# A minibinder against a Rieske domain-containing protein

The target is a Rieske domain-containing protein from Actinomycetota.

Target sequence: MTGVRACVLSDLADGAALRVEIDGRPVALVRLGDRVHAIDDTCSHADVSLAEGDVDVDECALECWKHGSLFDLETGEALTLPAIKPVAVHAVSLEADEVFVTLAGSATSTEGPGACWEGIA

Starting binder: PSPEERRPFYRDMIRKMRPKQKKLRELVKNASAEKVDELIDEVDDNRIFRGFNFNNEEEKDFMDDLKKDIKKKLLEVKKEKQ

Computed backbone of the complex, before any changes:
């Protein structure tokens, strides 16, 4: 299942985050090499966009700009207070230079976290 | 203010605080309610954030707001563990 088309891969810069809407839900996409991660865009601590925060490639995480709540891109776990609750992690597939997202809980993501970073071609 | 207007200022403060916020998150994961009380005291007494110099009202306000949010979350966690 390919999911919902989110963007063209070339429009998502390496190390960058992009907010997209998937079936009416805001999702933060983060590219690390050839891997694209997708998590809920709404910080679980505050009602702000995570895609507007900073990507931390070394921690494999996305940092909320408000109080620095840091979320693991593979698990969605909150790594710093004030956030405690995780954000949902969504499945991503790459086909023909396009990024597709399948929301968690819709069709199910059967794959656990992969490598945070995949080699850049 | 918009995220873009606040981002450069907040980034500097956030990066200064991250080691402490990360340490607190790890300590809270498996903490008893009693341990969470100790952490709340450390936040209140500014012991965890000791050594940071703040040069203006905006930095002080950021720190005060951060500590307030952290304390609020620690109190919520304490109630869940009781």
């Amino acid at each position: 299942m390919t999911g919902v088309r989110a963007c063209v891969l070339s429009d998502l810069a390496d190390g960058a985050a992009l907010r997209v809407e998937i079936d009416g839900r805001p999702v933060a996409l983060v590219r690390l090499g050839d891997r694209v991660h997708a998590i809920d865009d709404t910080c679980s601590h505050a009602d702000v966009s995570l895609a507007e925060g900073d990507v931390d490639v070394d921690e494999c995480a996305l940092e909320c700009w408000k109080h620095g709540s840091l979320f693991d891109l593979e698990t969605g776990e909150a790594l710093t207070l004030p956030a405690i609750k995780p954000v949902a992690v969504h499945a991503v597939s790459l086909e023909a230079d396009e990024v597709f997202v399948t929301l968690a809980g819709s069709a199910t993501s059967t794959e656990g976290p992969g490598a945070c970073w995949e080699g850049i071609a | 203010p918009s995220p873009e207007e606040r981002r450069p200022f907040y980034r500097d403060m956030i990066r200064k605080m991250r080691p402490k916020q990360k340490k607190l998150r790890e300590l809270v994961k498996n903490a008893s309610a009693e341990k969470v009380d100790e952490l709340i005291d450390e936040v209140d007494d500014n012991r965890i954030f000791r050594g940071f110099n703040f040069n203006n009202e905006e930095e002080k306000d950021f720190m005060d707001d951060l500590k307030k949010d952290i304390k609020k979350k620690l109190l919520e966690v304490k109630k869940e563990k009781q």

All structures and effects described here are computed predictions, not measurements, and real binding may differ.

## The edges of the interface

The first variant makes L74→Y in the binder's helix 3, where the leucine only grazes target L81. Computed binding stays about level. The tyrosine rests against L81, but binder V77 loses touch with target I84, so one contact may simply offset the other. The starting design remains the parent.

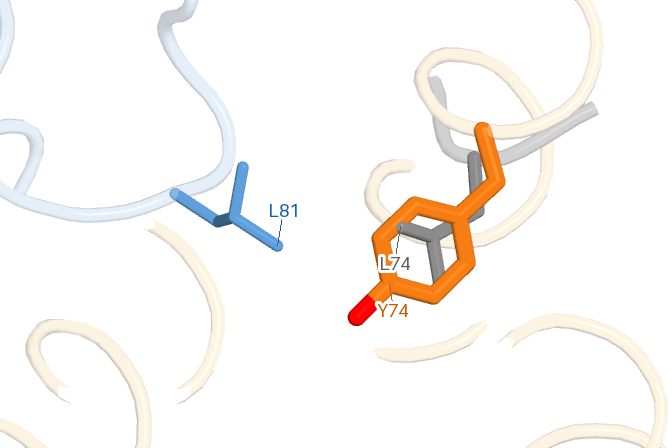
L74→Y beside target L81, with the old side chain in gray, the new one in orange and target residues in blue. Only one of the repeated predictions is pictured each time, with dashes for its possible hydrogen bonds; the text follows the consensus of the predictions, so the two can differ.

R6→Q alters a helix 1 residue with no lasting contact to the target. The modelled interaction is essentially unchanged. Glutamine finds no partner either, which suggests that this charge matters little, and the change is not kept.

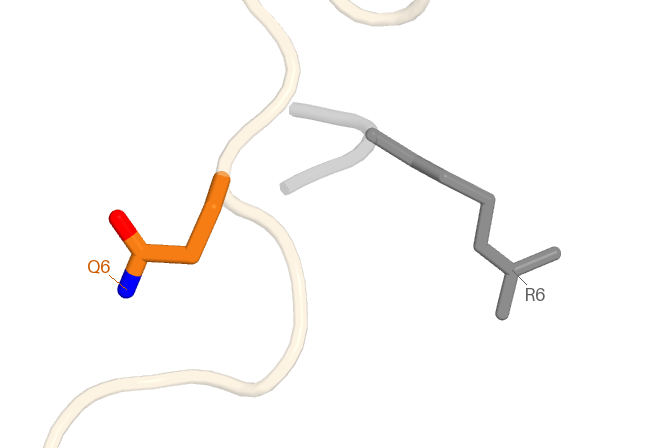
R6→Q, with the old binder laid onto the new pose and no target residue near enough to draw.

## Helix 3 and the target's histidines

F62→L/L66→M changes neighbouring hydrophobic residues in helix 3. Both lie against target H67, and L66 also touches target P82. The variant is predicted to bind more weakly. It cannot be placed on the target with confidence, so its contacts are unknown. Shape may matter here as well as hydrophobicity, but neither change can be blamed alone.

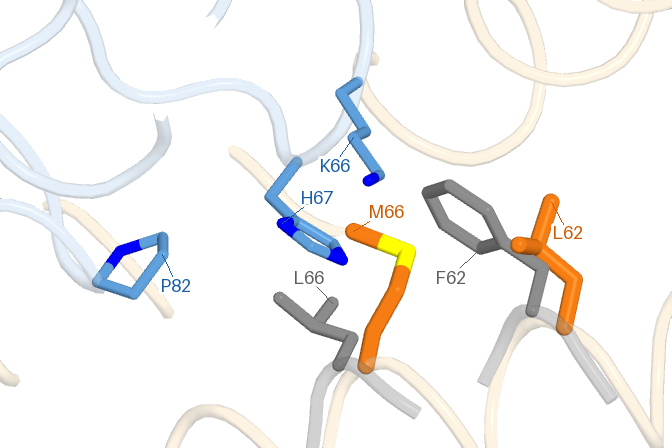
F62→L/L66→M with target K66, H67 and P82.

R11→V/L66→F replaces the same leucine along with a helix 1 arginine that forms a salt bridge to target D54. Computed binding goes down sharply. Again the binder's placement is uncertain. Valine cannot form the salt bridge, and phenylalanine may be too bulky beside H67 and P82, but both explanations are conjecture.

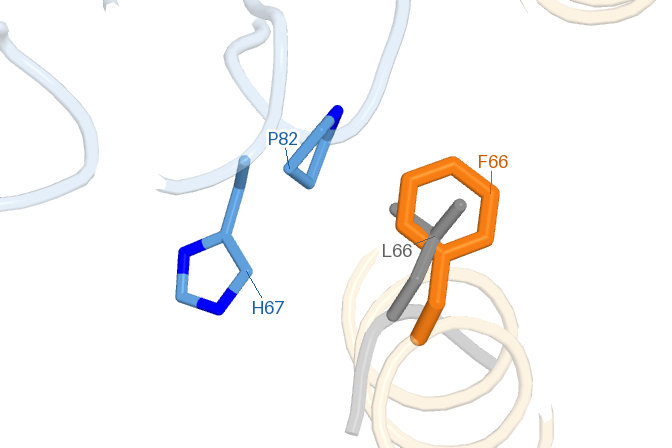
L66→F with target H67 and P82.

In E57→P/K73→S, both in helix 3, the glutamate has no stable target contact, while the lysine leans on target H45 and P82. This time the modelled interaction gets stronger. P57 stays out of contact, but S73 touches P82 and hydrogen-bonds to both H45 and the P82 backbone. A short hydroxyl side chain plausibly suits these nearby polar groups, though the proline could contribute by stiffening the binder. This variant becomes the parent.

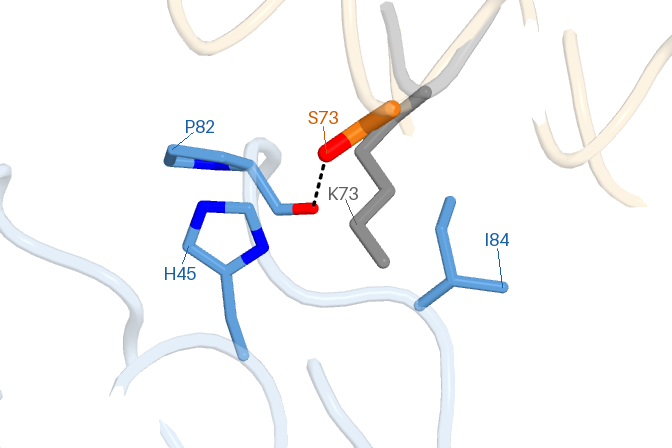
K73→S with target H45, P82 and I84.

L66→E, made alone, puts an acid in place of the leucine that contacts target H67 and P82. Computed binding goes down. The glutamate only brushes H67. Binder Q21 gains a contact with target L81 but loses its hydrogen bond to the H67 backbone, and the contacts of binder I70 with L81 and R11 with target D54 loosen. A charge seems a poor substitute for leucine's nonpolar fit against these rings, so L66 stays.

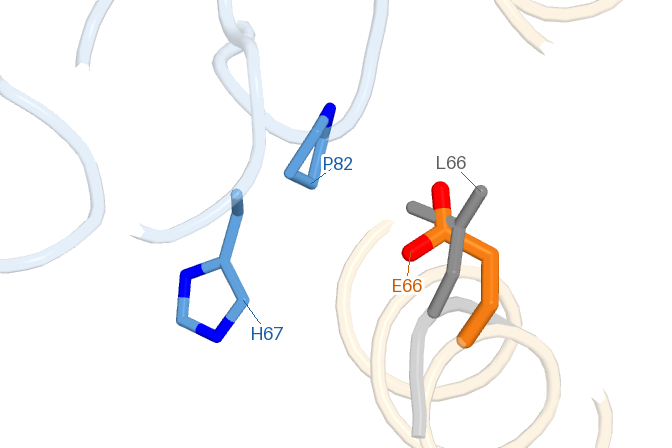
L66→E with target H67 and P82.

## Helix 1 and the acidic patch

I14→V/R15→S shortens adjacent side chains in helix 1. The isoleucine nestles against target E63, W65, H67 and G68, and the arginine pairs with E63. The result is predicted to bind more weakly. V14 no longer reaches W65, and S15 has no steady partner. Binder R18 also leaves target L70, and binder R25 loses its hydrogen bond to the target's I84 backbone. Reduced packing and the missing charge could both be responsible.

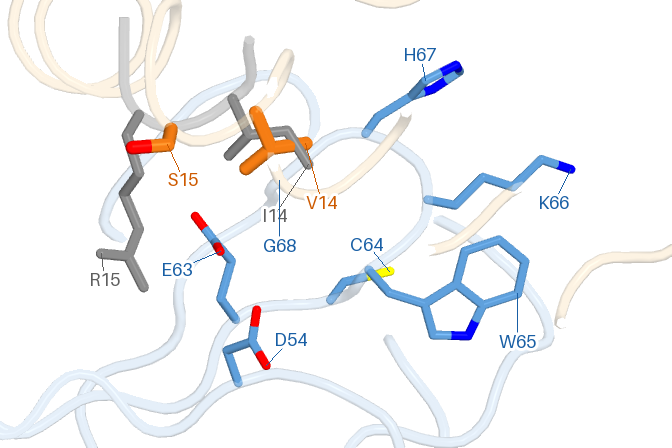
I14→V/R15→S with target D54 and the stretch from E63 to G68.

K22→R exchanges a lysine that forms a salt bridge with target E59 and touches target T80. Computed binding goes up. Arginine retains the bridge but not the T80 contact, while binder F62 regains contact with target H67. The broad guanidinium group may engage the carboxylate more favorably, although the contacts alone do not establish this. R22 is carried into the new parent.

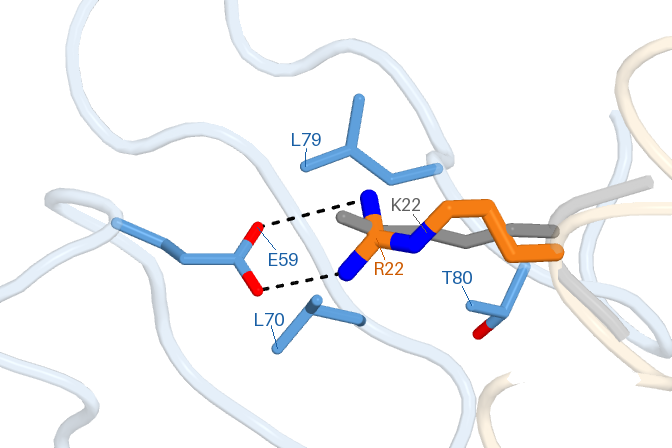
K22→R with target E59, L70, L79 and T80.

## The loop around target L81

Q21→D/L24→F changes the part of helix 1 facing target L81. Q21 hydrogen-bonds to the backbones of target H67 and L81 and touches T80, while L24 sits against L81. The modelled interaction gets much weaker. F24 still meets L81, but D21 hardly reaches T80 or L81. Binder R18 loses target D56, E59 and L70, despite a new salt bridge from binder R7 to target E52. Aspartate may be too short, and its charge unwelcome near an acidic surface, though the phenylalanine could share the blame.

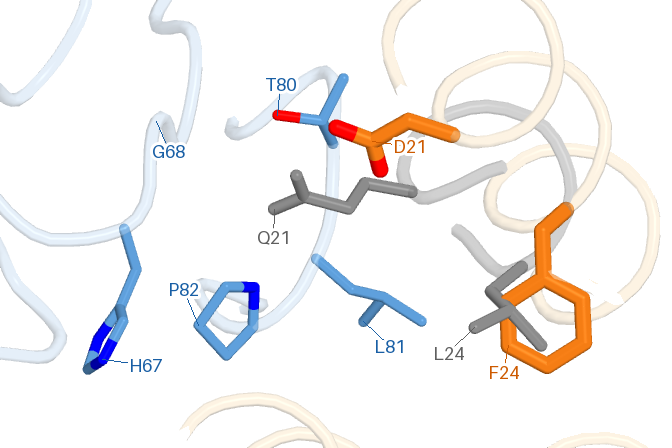
Q21→D/L24→F with target H67, G68, T80, L81 and P82.

Q21→Y/K29→Y replaces that glutamine together with a lysine, farther along helix 1, that pairs with target E77. This variant is predicted to bind far more weakly. Y21 hydrogen-bonds to the H67 backbone and touches H67, T80, L81 and P82, but the main-chain hydrogen bond to L81 is gone. Y29 has no steady partner, and binder I14, R25 and F62 lose contact with target W65, L81 and H67, respectively. The ring at 21 may wedge the surfaces apart, compounding the lost salt bridge.

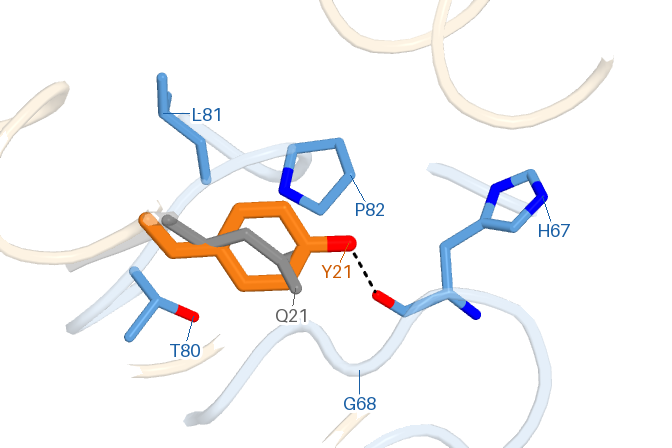
Q21→Y with target H67, G68, T80, L81 and P82.

## Binder position 18 and the target's carboxylates

I14→V/R18→A trims the isoleucine lying against target E63, W65, H67 and G68. It also removes an arginine that bridges to target D56, E59 and E63 and rests on L70. Computed binding falls steeply. A18 makes no lasting contact, V14 keeps only E63 and G68, and binder K29 parts from target E77. Leaving the clustered acids without their arginine is a likely cause, though the valine is never tested alone.

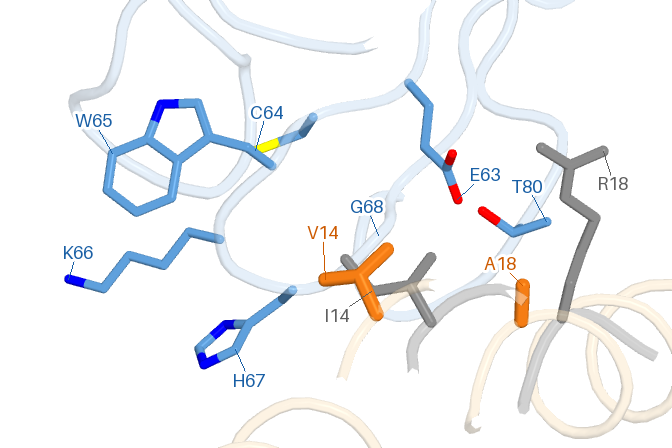
I14→V/R18→A with target E63 through G68 and T80.

R15→G/R18→E replaces that same arginine and its neighbour R15, which also pairs with target E63. The modelled interaction gets weaker. G15 has no steady contact, and E18 only skims target E63, L70 and T80. Binder R22 picks up T80, while binder F62 and S73 lose packing with target H67 and P82. Glutamate should be repelled here, and glycine may loosen the helix. The contacts do not explain why the penalty is milder than in the previous variant.

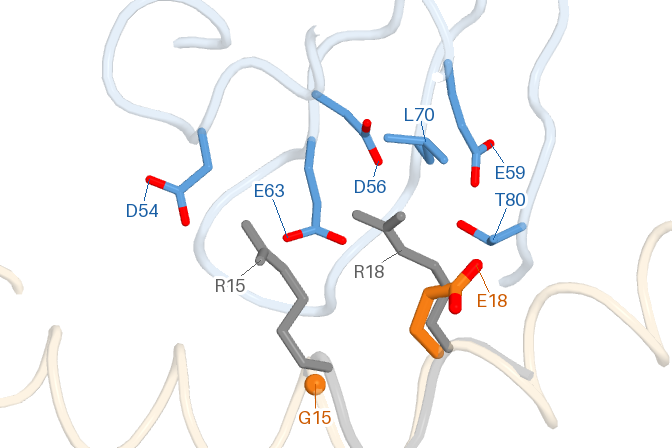
R15→G/R18→E with target D54, D56, E59, E63, L70 and T80.

## Between the L81 loop and the acidic patch

E4→A/Q21→M combines a change at a helix 1 glutamate that has no steady target contact with one at the glutamine bonded to the target's H67 and L81 backbones. The variant is predicted to bind more tightly. A4 remains out of contact. M21 gives up the H67 bond and T80 contact, but lies against L81 and preserves the main-chain hydrogen bond to it. Binder F62, I70 and S73 lose some packing, so the contacts explain the gain only partly. A flexible nonpolar chain may suit L81, and alanine may help by favoring the helix or removing negative charge. Both changes enter the parent.

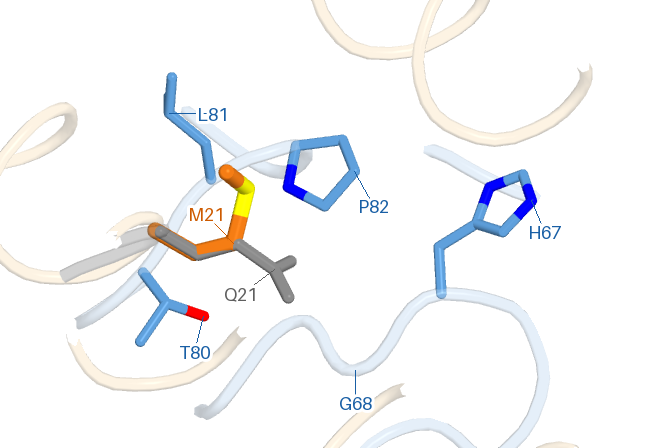
Q21→M with target H67, G68, T80, L81 and P82.

In R25→L/K29→R, the old arginine lies along target L79, T80, L81 and I84 and hydrogen-bonds to the A78 and I84 backbones, while the lysine pairs with target E77. Computed binding hardly moves. L25 maintains the packing, and R29 takes over the backbone hydrogen bonds instead of pairing with E77. Binder F62 and L66 gain contacts with target H67, and binder E80 forms a salt bridge with target K85. The new residues appear to divide R25's job between them, and the parent stands.

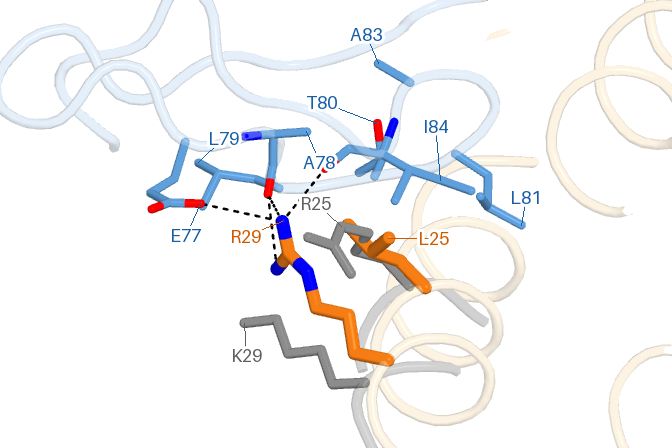
R25→L/K29→R with target E77 through L81, A83 and I84.

M21→F/K29→N replaces the methionine against target L81 and the lysine paired with target E77. The modelled interaction gets weaker. F21 keeps both the L81 packing and the main-chain bond, and binder I70 and S73 gain packing on the same loop, but N29 finds no partner. The lost salt bridge, with no substitute hydrogen bonds from position 29, is a plausible cause. The rigid ring may also fit less well than methionine.

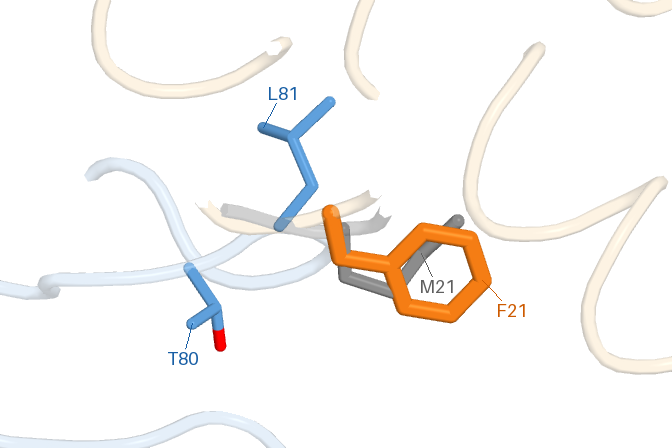
M21→F with target T80 and L81.

R18→L/S73→V puts nonpolar residues at separate polar sites. R18 engages target D56, E59, E63 and L70, and S73 hydrogen-bonds to target H45 and the P82 backbone. Computed binding goes down by a wide margin. L18 makes only glancing contact with L70 and T80, V73 touches P82 and I84 without hydrogen bonding, and binder M21 gains a contact with T80. The added packing apparently cannot repay the lost polar interactions, though the cost of each change is unresolved.

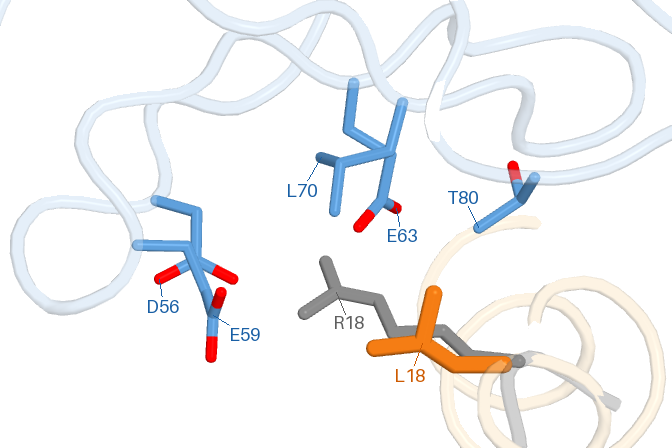
R18→L with target D56, E59, E63, L70 and T80.

## The interface as a whole

The best design carries E4→A/K22→R/Q21→M/E57→P/K73→S. It is predicted to bind far more tightly than the starting binder, and its interface is modelled with confidence.

Final binder: PSPAERRPFYRDMIRKMRPKMRKLRELVKNASAEKVDELIDEVDDNRIFRGFNFNNPEEKDFMDDLKKDIKKSLLEVKKEKQ

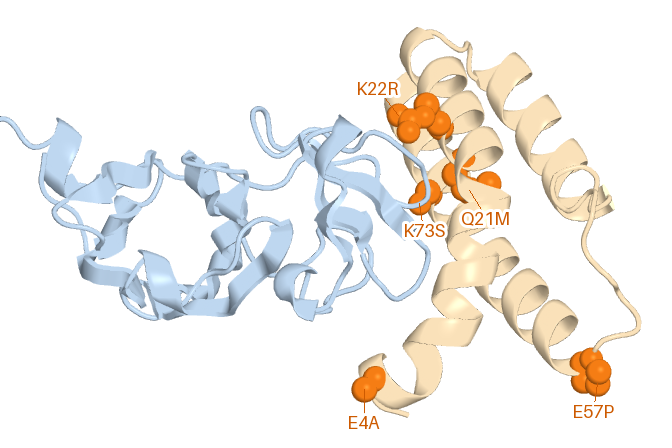
The final complex, with the target in pale blue, the binder in pale orange and side chains that differ from the start as orange spheres.

The predictions favor a positively charged face on helix 1, with arginines at binder positions 11, 15, 18 and 22 meeting target D54, D56, E59 and E63. R18 looks central, since every variant replacing it has weaker computed binding, although each also carries another change.

Beside that patch, the predictions favor isoleucine at binder position 14 against the target's W65 loop, and methionine at 21 with leucine at 24 against target L81. The target's A78 and I84 backbones suit an arginine donor, supplied from binder position 25 or 29, and K29 otherwise pairs with target E77. On helix 3, leucine at 66 fits target H67 and P82, binder D65 and D69 hydrogen-bond to H67, and serine at 73 reaches target H45 and the P82 backbone.

The variants with weaker predicted binding suggest avoiding neutral or acidic residues opposite the acidic patch, aspartate or aromatic rings at 21, replacements for L66, and the loss of hydrogen-bonding groups at 29 and 73.